The target is a glyoxalase-like domain-containing protein from Nocardia.

Target sequence: MTSGDQPPAEERHGDEIASIRDQLRSIEDTAGAGYRVVREPNPPYGWNLVDPTGVVVCSGPLDRLELWVTRRNTESGQ

Starting antibody Fv, numbered sequentially along each chain: VH: QVQLVQSGAEVKKPGASVKVSCKASGYTFTSYYIHWVRQAPGQGLEWMGYIDPKKGEAKYNEKFKGKATMTSDTSASTAYMELSSLRSDDTAVYYCARARFPLEPFDYWGQGTTVTVSS VL: DIVMTQSPSTLSASVGDRVTITCKASQSVLIMLAWYQQKPGKAPKLLISDIDELQSGVPSRFSGSGSGTEFTLTISSLQPDDFATYFCQQTDQEPLTFGQGTKLEIK

Predicted complex (target, then binder):
């Protein structure tokens, strides 16, 4: 979908919001206890994955954070 | 119990400065950002900026750069906001409030400090 | 800056009424939307974060809903303690911005 073409606002926004909530929760659950996904205050306004000690371990769009956690778990789980 | 206790009301003349304090208790002071919010009489809430007490670094709403200076004293678990070159339109209630991260809502607020600027 | 516009500015209602306050953002704020209650002479109190997550100790008659740019706060059965001014806040990006407020008055 391009920025100039969109479905009915209420329906599309509702589905997008539910998907964002699910992805945020999934990343935090996969990352483990004490990890948080928080909004980045500076442009381009992505997300930060914060470990239990408060250190940002990955930044970017949610897909990047999801990939990072998956790769980390695969490497440590070996 | 988490508490933010602010300094008392101030009456100032135009051109003066004022420093408002916000003493935190009941939690680890350096683990939370302290935001400052202004409310002019009969008006809504306006975000002014925050201090990160762990790093001692402040970030300001552009509107208040040069007007407000935000600092903290970790040994006293206290945040400060100084307003300089006061004008009558700086008359407002000033609140401190905390958040775990910069882009999160404020779960605890100070009681507010009324600053009145009159000639 | 993201502009948050509340409606109505003033709402008169009776105890027991169902009331709804709306907040519109000038652009999507995703789920980064909170509601505060403020009584005269008091600091604001956080009621709801992330559109619909009630804070601890907030009565279940309060609820939030919305999507991206349009949000509502609902009180299902108004109580005397609920007469106050309500503010929405976006925390998606700086500067953090509040709606102008909705004053809920006794009819």
């Amino acid at each position: 979908m391009t920025s100039g073409d969109q479905p009915p606002a209420e329906e599309r926004h509702g589905d997008e919001i539910a998907s964002i909530r699910d992805q945020l929760r999934s990343i935090e659950d996969t990352a483990g206890a004490g990890y948080r996904v928080v909004r980045e205050p500076n442009p381009p306004y992505g997300w930060n994955l914060v470990d239990p000690t408060g250190v940002v371990v990955c930044s970017g769009p949610l897909d990047r954070l999801e990939l990072w956690v998956t790769r980390r778990n695969t490497e440590s789980g070996q | 119990q988490v508490q933010l206790v602010q300094s008392g009301a101030e009456v100032k003349k135009p051109g003066a400065s004022v420093k408002v304090s916000c003493k935190a208790s009941g939690y680890t002071f350096t683990s939370y950002y302290i935001h400052w919010v202004r409310q002019a009489p009969g008006q809504g809430l306006e975000w002014m900026g925050y201090i990160d007490p762990k790093k001692g670094e402040a970030k300001y709403n552009e509107k208040f750069k040069g007007k407000a200076t935000m600092t903290s004293d970790t040994s006293a678990s206290t945040a400060y906001m100084e307003l300089s070159s006061l004008r009558s339109d700086d008359t407002a209630v000033y609140y401190c409030a905390r958040a775990r991260f910069p882009l999160e809502p404020f779960d605890y607020w100070g009681q507010g400090t009324t600053v009145t600027v009159s000639s | 800056d993201i502009v948050m516009t509340q409606s109505p500015s003033t709402l008169s209602a009776s105890v027991g009424d169902r009331v709804t306050i709306t907040c519109k953002a000038s652009q999507s704020v995703l789920i980064m939307l909170a509601w505060y209650q403020q009584k005269p002479g008091k600091a604001p109190k956080l009621l709801i974060s992330d559109i619909d997550e009630l804070q601890s100790g907030v009565p279940s008659r309060f609820s939030g809903s919305g999507s991206g740019t349009e949000f509502t706060l609902t009180i299902s059965s108004l109580q005397p303690d609920d007469f106050a001014t309500y503010f929405c806040q976006q925390t998606d990006q700086e500067p953090l911005t509040f709606g102008q407020g909705t004053k809920l008055e006794i009819k």

All structures and binding effects described here are model predictions, not experimental findings.

The first mutant combines P to M at heavy position 102 with L to D at light position 30. Relative to the parent, meaning the best design so far, the pair seems to strongly disfavor complex formation. In the parent, heavy P102 in CDR-H3 only grazes target P41, while light L30 in CDR-L1 rests against target W47. The mutant cannot be placed reliably on the target. A charge beside an aromatic ring may be costly, as may the loss of a loop-stiffening proline, but the two effects cannot be separated.

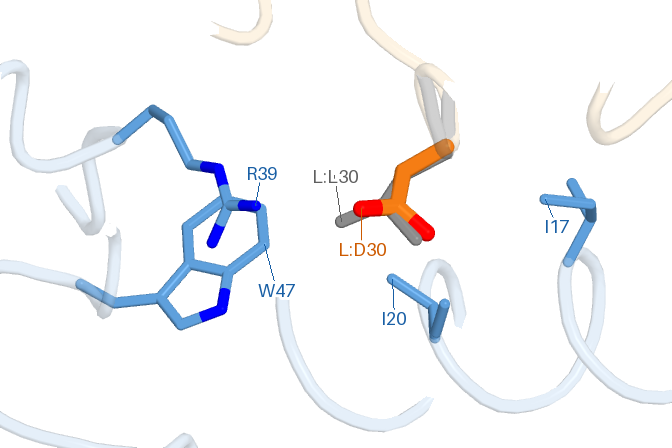
L to D at light position 30, laid onto the parent's pose, with the old side chain in gray, the new one in orange and target I17, I20, R39 and W47 in blue. The close-ups each come from a single predicted structure, whose polar contacts are dashed; the text follows the consensus of the predictions, so the two can differ.

The mutant with L to W at heavy position 103 ranks far below the parent for predicted binding. This CDR-H3 leucine lies against target R39 and P41, and with tryptophan no dependable complex emerges. The indole is probably too large for the site.

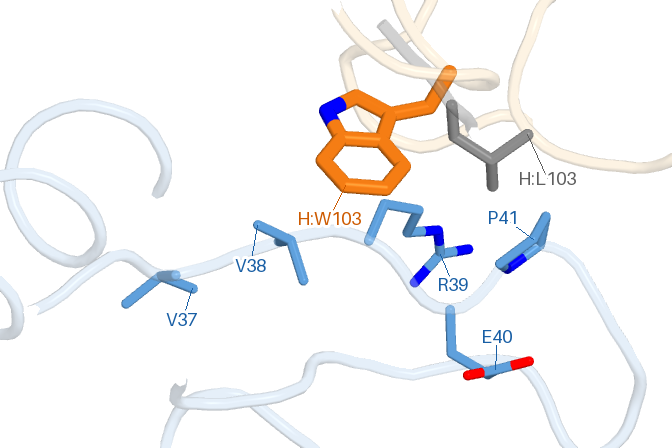
L to W at heavy position 103, beside target V37 through P41.

Pairing F to M at heavy position 101 with D to Q at light position 52 is likely a major setback. Heavy F101 in CDR-H3 covers target V38 and V50, and light D52 in CDR-L2 forms a salt bridge with target R21. The mutant gives up both an aromatic ring and a complementary charge, and its binding mode is uncertain. Either loss could be responsible.

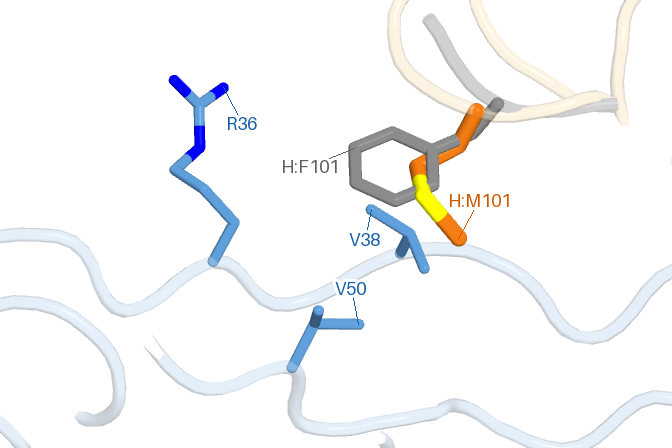
F to M at heavy position 101, with target R36, V38 and V50.

For Y to F at heavy position 32 together with F to Y at heavy position 101, the predicted effect is inconsequential. Heavy position 32, in CDR-H1, makes no consistent target contact with either residue. Heavy Y101 still meets target V38, though no longer V50, which suggests that a similar ring is an adequate substitute. The parent is retained.

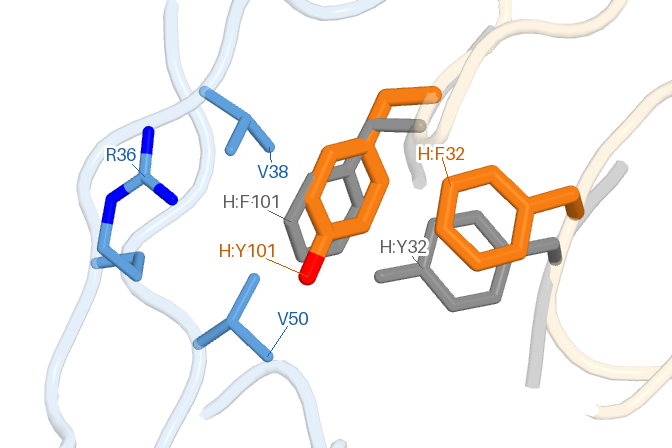
F to Y at heavy position 101 and Y to F at heavy position 32, with target R36, V38 and V50.

Relative to the parent, F to L at heavy position 101 is predicted to strongly disfavor complex formation. The modelled complex is too uncertain to show new contacts. Leucine is nonpolar, but its branched side chain may be unable to reproduce the fit of a flat ring over target V38 and V50.

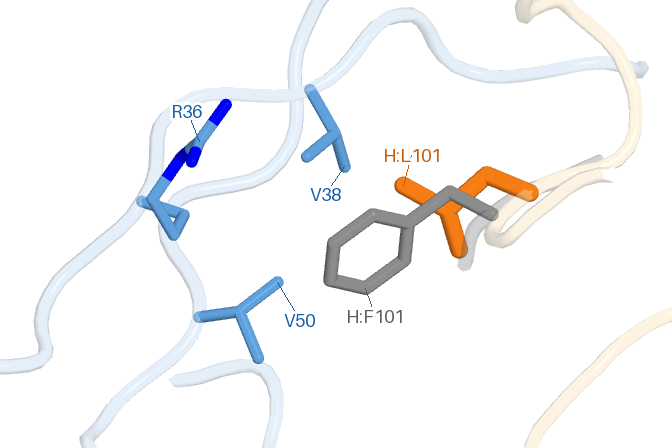
F to L at heavy position 101, near target R36, V38 and V50.

The mutant with L to N at light position 30 ranks about level with the parent for predicted binding. Leucine's packing against target W47 gives way to glancing contacts with target R39 and W47. That packing appears dispensable in this background, but asparagine offers no advantage and is not kept.

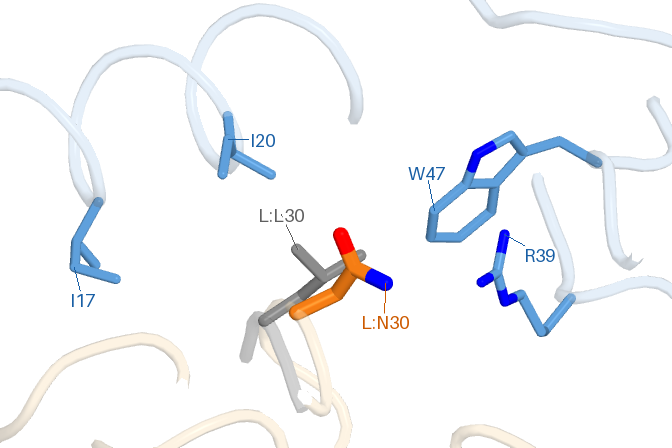
L to N at light position 30, with target I17, I20, R39 and W47.

On its own, F to M at heavy position 101 is likely a severe setback. Once the ring over target V38 and V50 becomes a flexible chain, the Fv again has no well-defined placement. This mutation is enough to account for the earlier double mutant's result, leaving the effect of glutamine at light position 52 unknown.

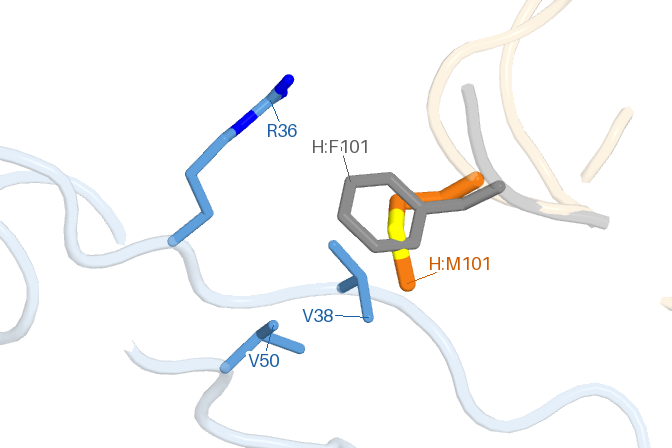
F to M at heavy position 101, beside target R36, V38 and V50.

For D to S at light position 50 with D to N at light position 92, the computed verdict is beneficial. Light S50 in CDR-L2 keeps the backbone hydrogen bond to target R21, and light N92 in CDR-L3 replaces a salt bridge to target R39 with a hydrogen bond. Light E53 also gains a salt bridge to target R21. Thinning the acidic cluster in CDR-L2 may let that glutamate engage the arginine, although neither mutation can be credited alone. This mutant becomes the parent.

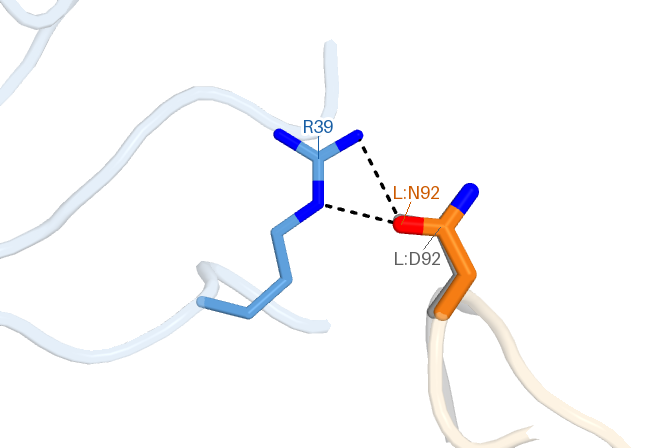
D to N at light position 92, with target R39.

Relative to the new parent, L to N at light position 30 seems to disfavor complex formation in the model. The asparagine touches target I17, whereas the leucine lies against target W47. The same mutation is neutral in the starting design, so the value of leucine's packing apparently depends on the surrounding interface.

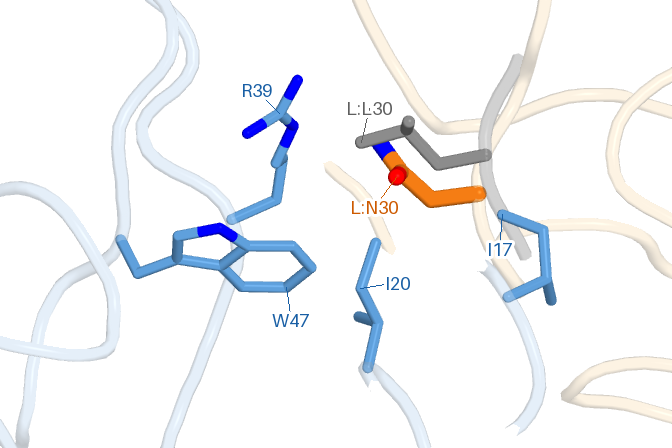
L to N at light position 30, near target I17, I20, R39 and W47.

The mutant with I to M at light position 31 ranks above the parent for predicted binding. In this parent, the CDR-L1 isoleucine packs only against target L24, while methionine reaches target I17, I20, R21 and L24. These residues line one face of a helix, and a longer, unbranched side chain can plausibly follow that surface more closely. The mutation is carried forward.

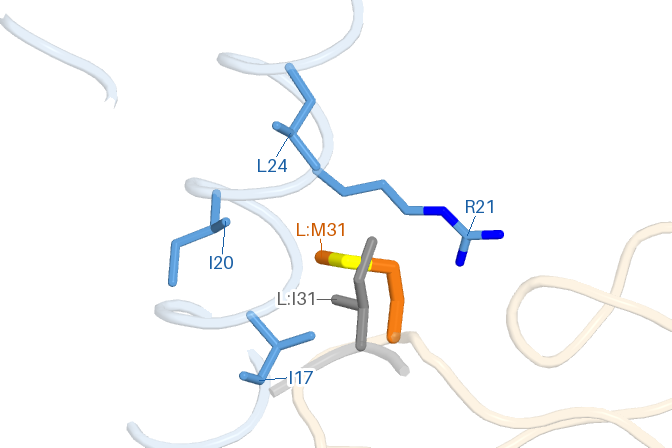
I to M at light position 31, with target I17, I20, R21 and L24.

F to D at heavy position 101 is likely a wash. Aspartate retains contact with target V38, loses target V50 and forms a salt bridge with target R36. Heavy R100 also comes to lie against that arginine, bringing two positive charges together. The new salt bridge may offset both this repulsion and the loss of the ring, a compensation unavailable to leucine or methionine. Phenylalanine stays in the parent.

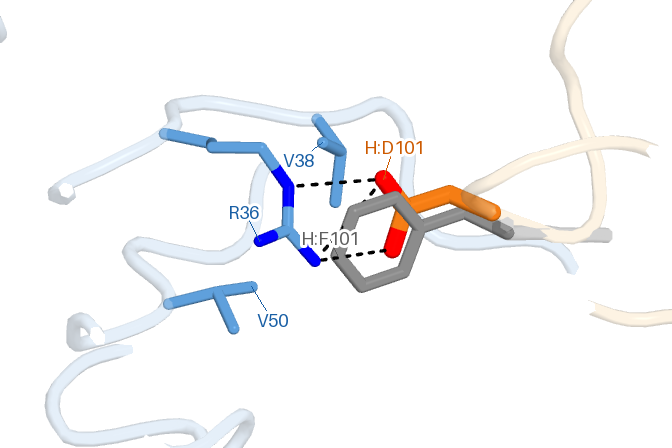
F to D at heavy position 101, with target R36, V38 and V50.

For F to M at heavy position 101 combined with L to F at light position 30, the predicted effect is highly detrimental. Heavy M101 touches target V38 but not V50, and heavy R100 presses against target R36 with no new acid to balance the charges. Light F30 exchanges target W47 for I17, I20 and R39. The methionine is suspect given its effect alone, but the light-chain mutation may contribute.

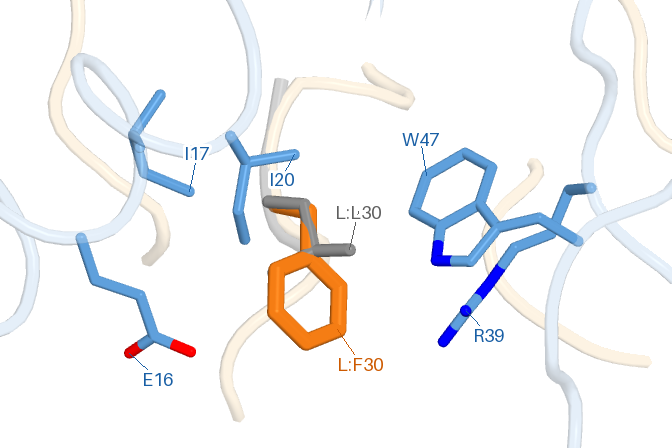
L to F at light position 30, with target E16, I17, I20, R39 and W47.

Relative to the parent, L to Y at light position 30 is expected to disfavor complex formation. Like phenylalanine, tyrosine contacts target I17, I20 and R39 at the expense of W47. Touching more residues does not ensure a better fit, and leucine's contact with the tryptophan may be worth more than those replacing it.

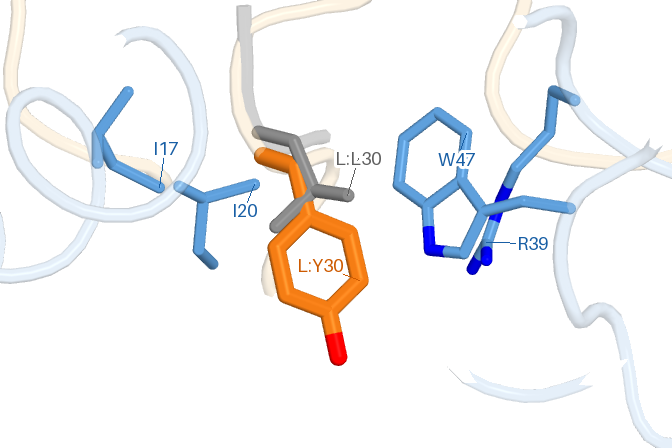
L to Y at light position 30, beside target I17, I20, R39 and W47.

The mutant with S to E at light position 50 and N to Q at light position 92 ranks below the parent for predicted binding. Both positions keep their hydrogen bonds, to target R21 and R39 respectively, but neighboring light Q93 loses contact with target Y45. The longer glutamine may shift CDR-L3, or the glutamate may crowd CDR-L2 with negative charge again.

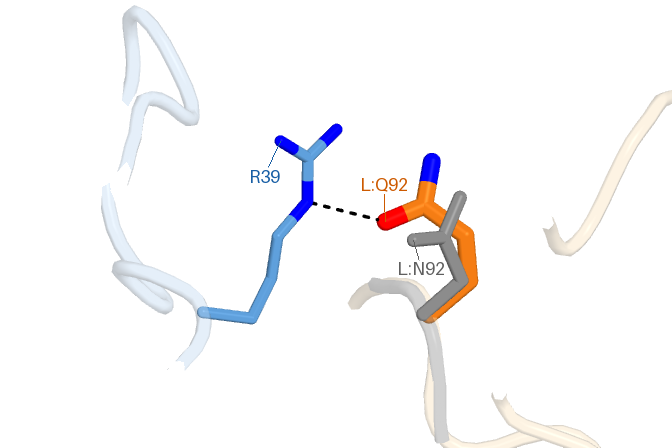
N to Q at light position 92, with target R39.

D to W at light position 52 is likely a setback. Tryptophan lies against target R21 but cannot replace the aspartate's salt bridge, and light S50 also loses its backbone hydrogen bond to that residue. This arginine seems better served by a charged partner than by a large nonpolar surface.

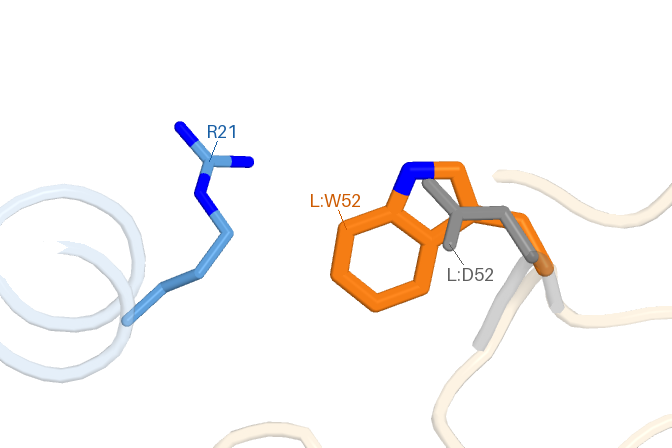
D to W at light position 52, with target R21.

For M to L at light position 31 with Q to R at light position 93, the computed effect is negligible. Light L31 holds target R21 and L24 but lets go of I17 and I20. Light R93 preserves the packing against target Y45 while placing a positive charge near target R39. Both changes look unfavorable, so the contacts do not explain the even result. Neither is adopted.

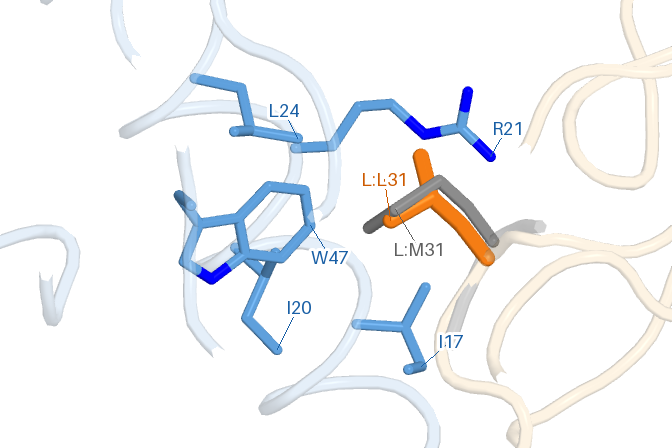
M to L at light position 31, with target I17, I20, R21, L24 and W47.

Relative to the parent, F to S at heavy position 101 is predicted to disfavor complex formation. Serine keeps target V38 and loses V50, and heavy R100 again approaches the like-charged target R36. Serine lacks both the ring of phenylalanine and the compensating charge of aspartate, which may explain the decline. The contacts do not show why leucine and methionine fare worse still.

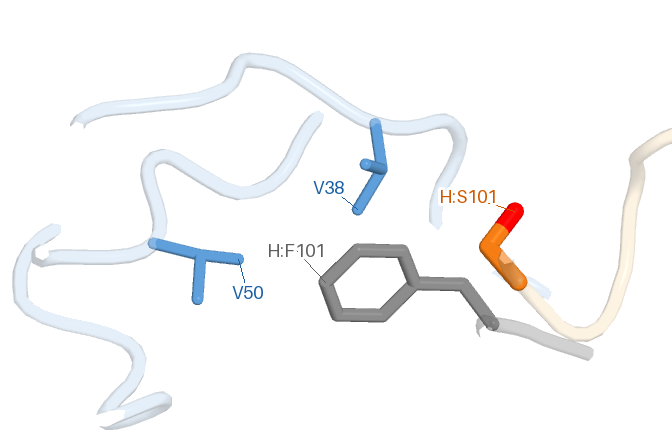
F to S at heavy position 101, with target V38 and V50.

The mutant with L to T at heavy position 103 ranks far above the parent for predicted binding. Threonine preserves the packing against target R39 and P41 and adds a hydrogen bond to the backbone of R39, which lies in a strand. A compact side chain with a hydroxyl seems to suit a site that does not accommodate tryptophan. Elsewhere, heavy K54 gains a hydrogen bond to the backbone of target T53, light L30 reaches target I17, and light S50 makes a further hydrogen bond to target R21, suggesting that the whole Fv settles more closely. The mutation is kept.

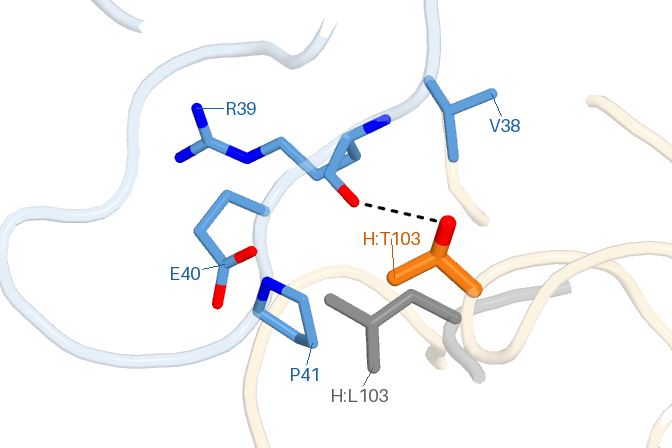
L to T at heavy position 103, with target V38, R39, E40 and P41.

This last mutant is the best design overall, with a confidently modelled interface and far better predicted binding than the start. It carries heavy T103 and light M31, S50 and N92.

Final design: VH: QVQLVQSGAEVKKPGASVKVSCKASGYTFTSYYIHWVRQAPGQGLEWMGYIDPKKGEAKYNEKFKGKATMTSDTSASTAYMELSSLRSDDTAVYYCARARFPTEPFDYWGQGTTVTVSS VL: DIVMTQSPSTLSASVGDRVTITCKASQSVLMMLAWYQQKPGKAPKLLISSIDELQSGVPSRFSGSGSGTEFTLTISSLQPDDFATYFCQQTNQEPLTFGQGTKLEIK

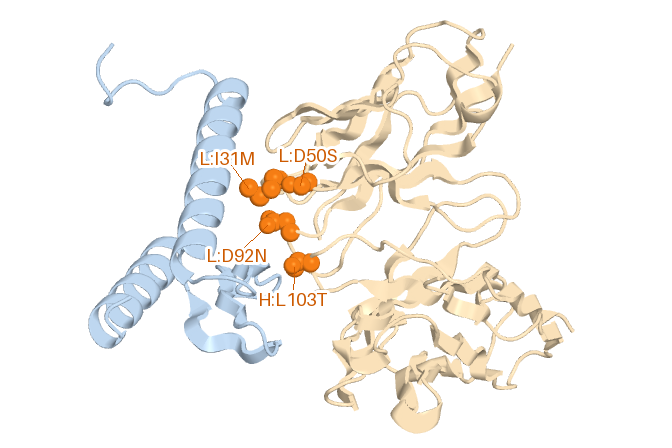
The whole final complex, with the target in pale blue, the binder in pale orange and the side chains that differ from the start as orange spheres.

The predictions favor a binder that engages both the target strand from R36 to R39 and the target's helical face from I17 to L24. Along the strand, they favor a small hydrogen-bonding residue, threonine, at heavy position 103, and phenylalanine at heavy position 101 over target V38 and V50. Tyrosine appears tolerated at the latter position, as does an aspartate that pairs with target R36. Along the helix, they favor methionine at light position 31, with leucine at light position 30 bridging target I17 and W47.

Around target R21, the preferred arrangement is acidic light D52 and E53 beside a neutral S50, a serine favored jointly with light N92 at target R39. Heavy E104 at target R36, heavy K59 at target N42 and light E94 at target P41 and N42 also support the modelled interface, although none is tested by mutation. The predictions argue against great bulk at heavy position 103, against leucine, methionine or serine at heavy position 101, against tyrosine or, in the improved background, asparagine at light position 30, and against trading the salt bridge of light D52 for aromatic packing.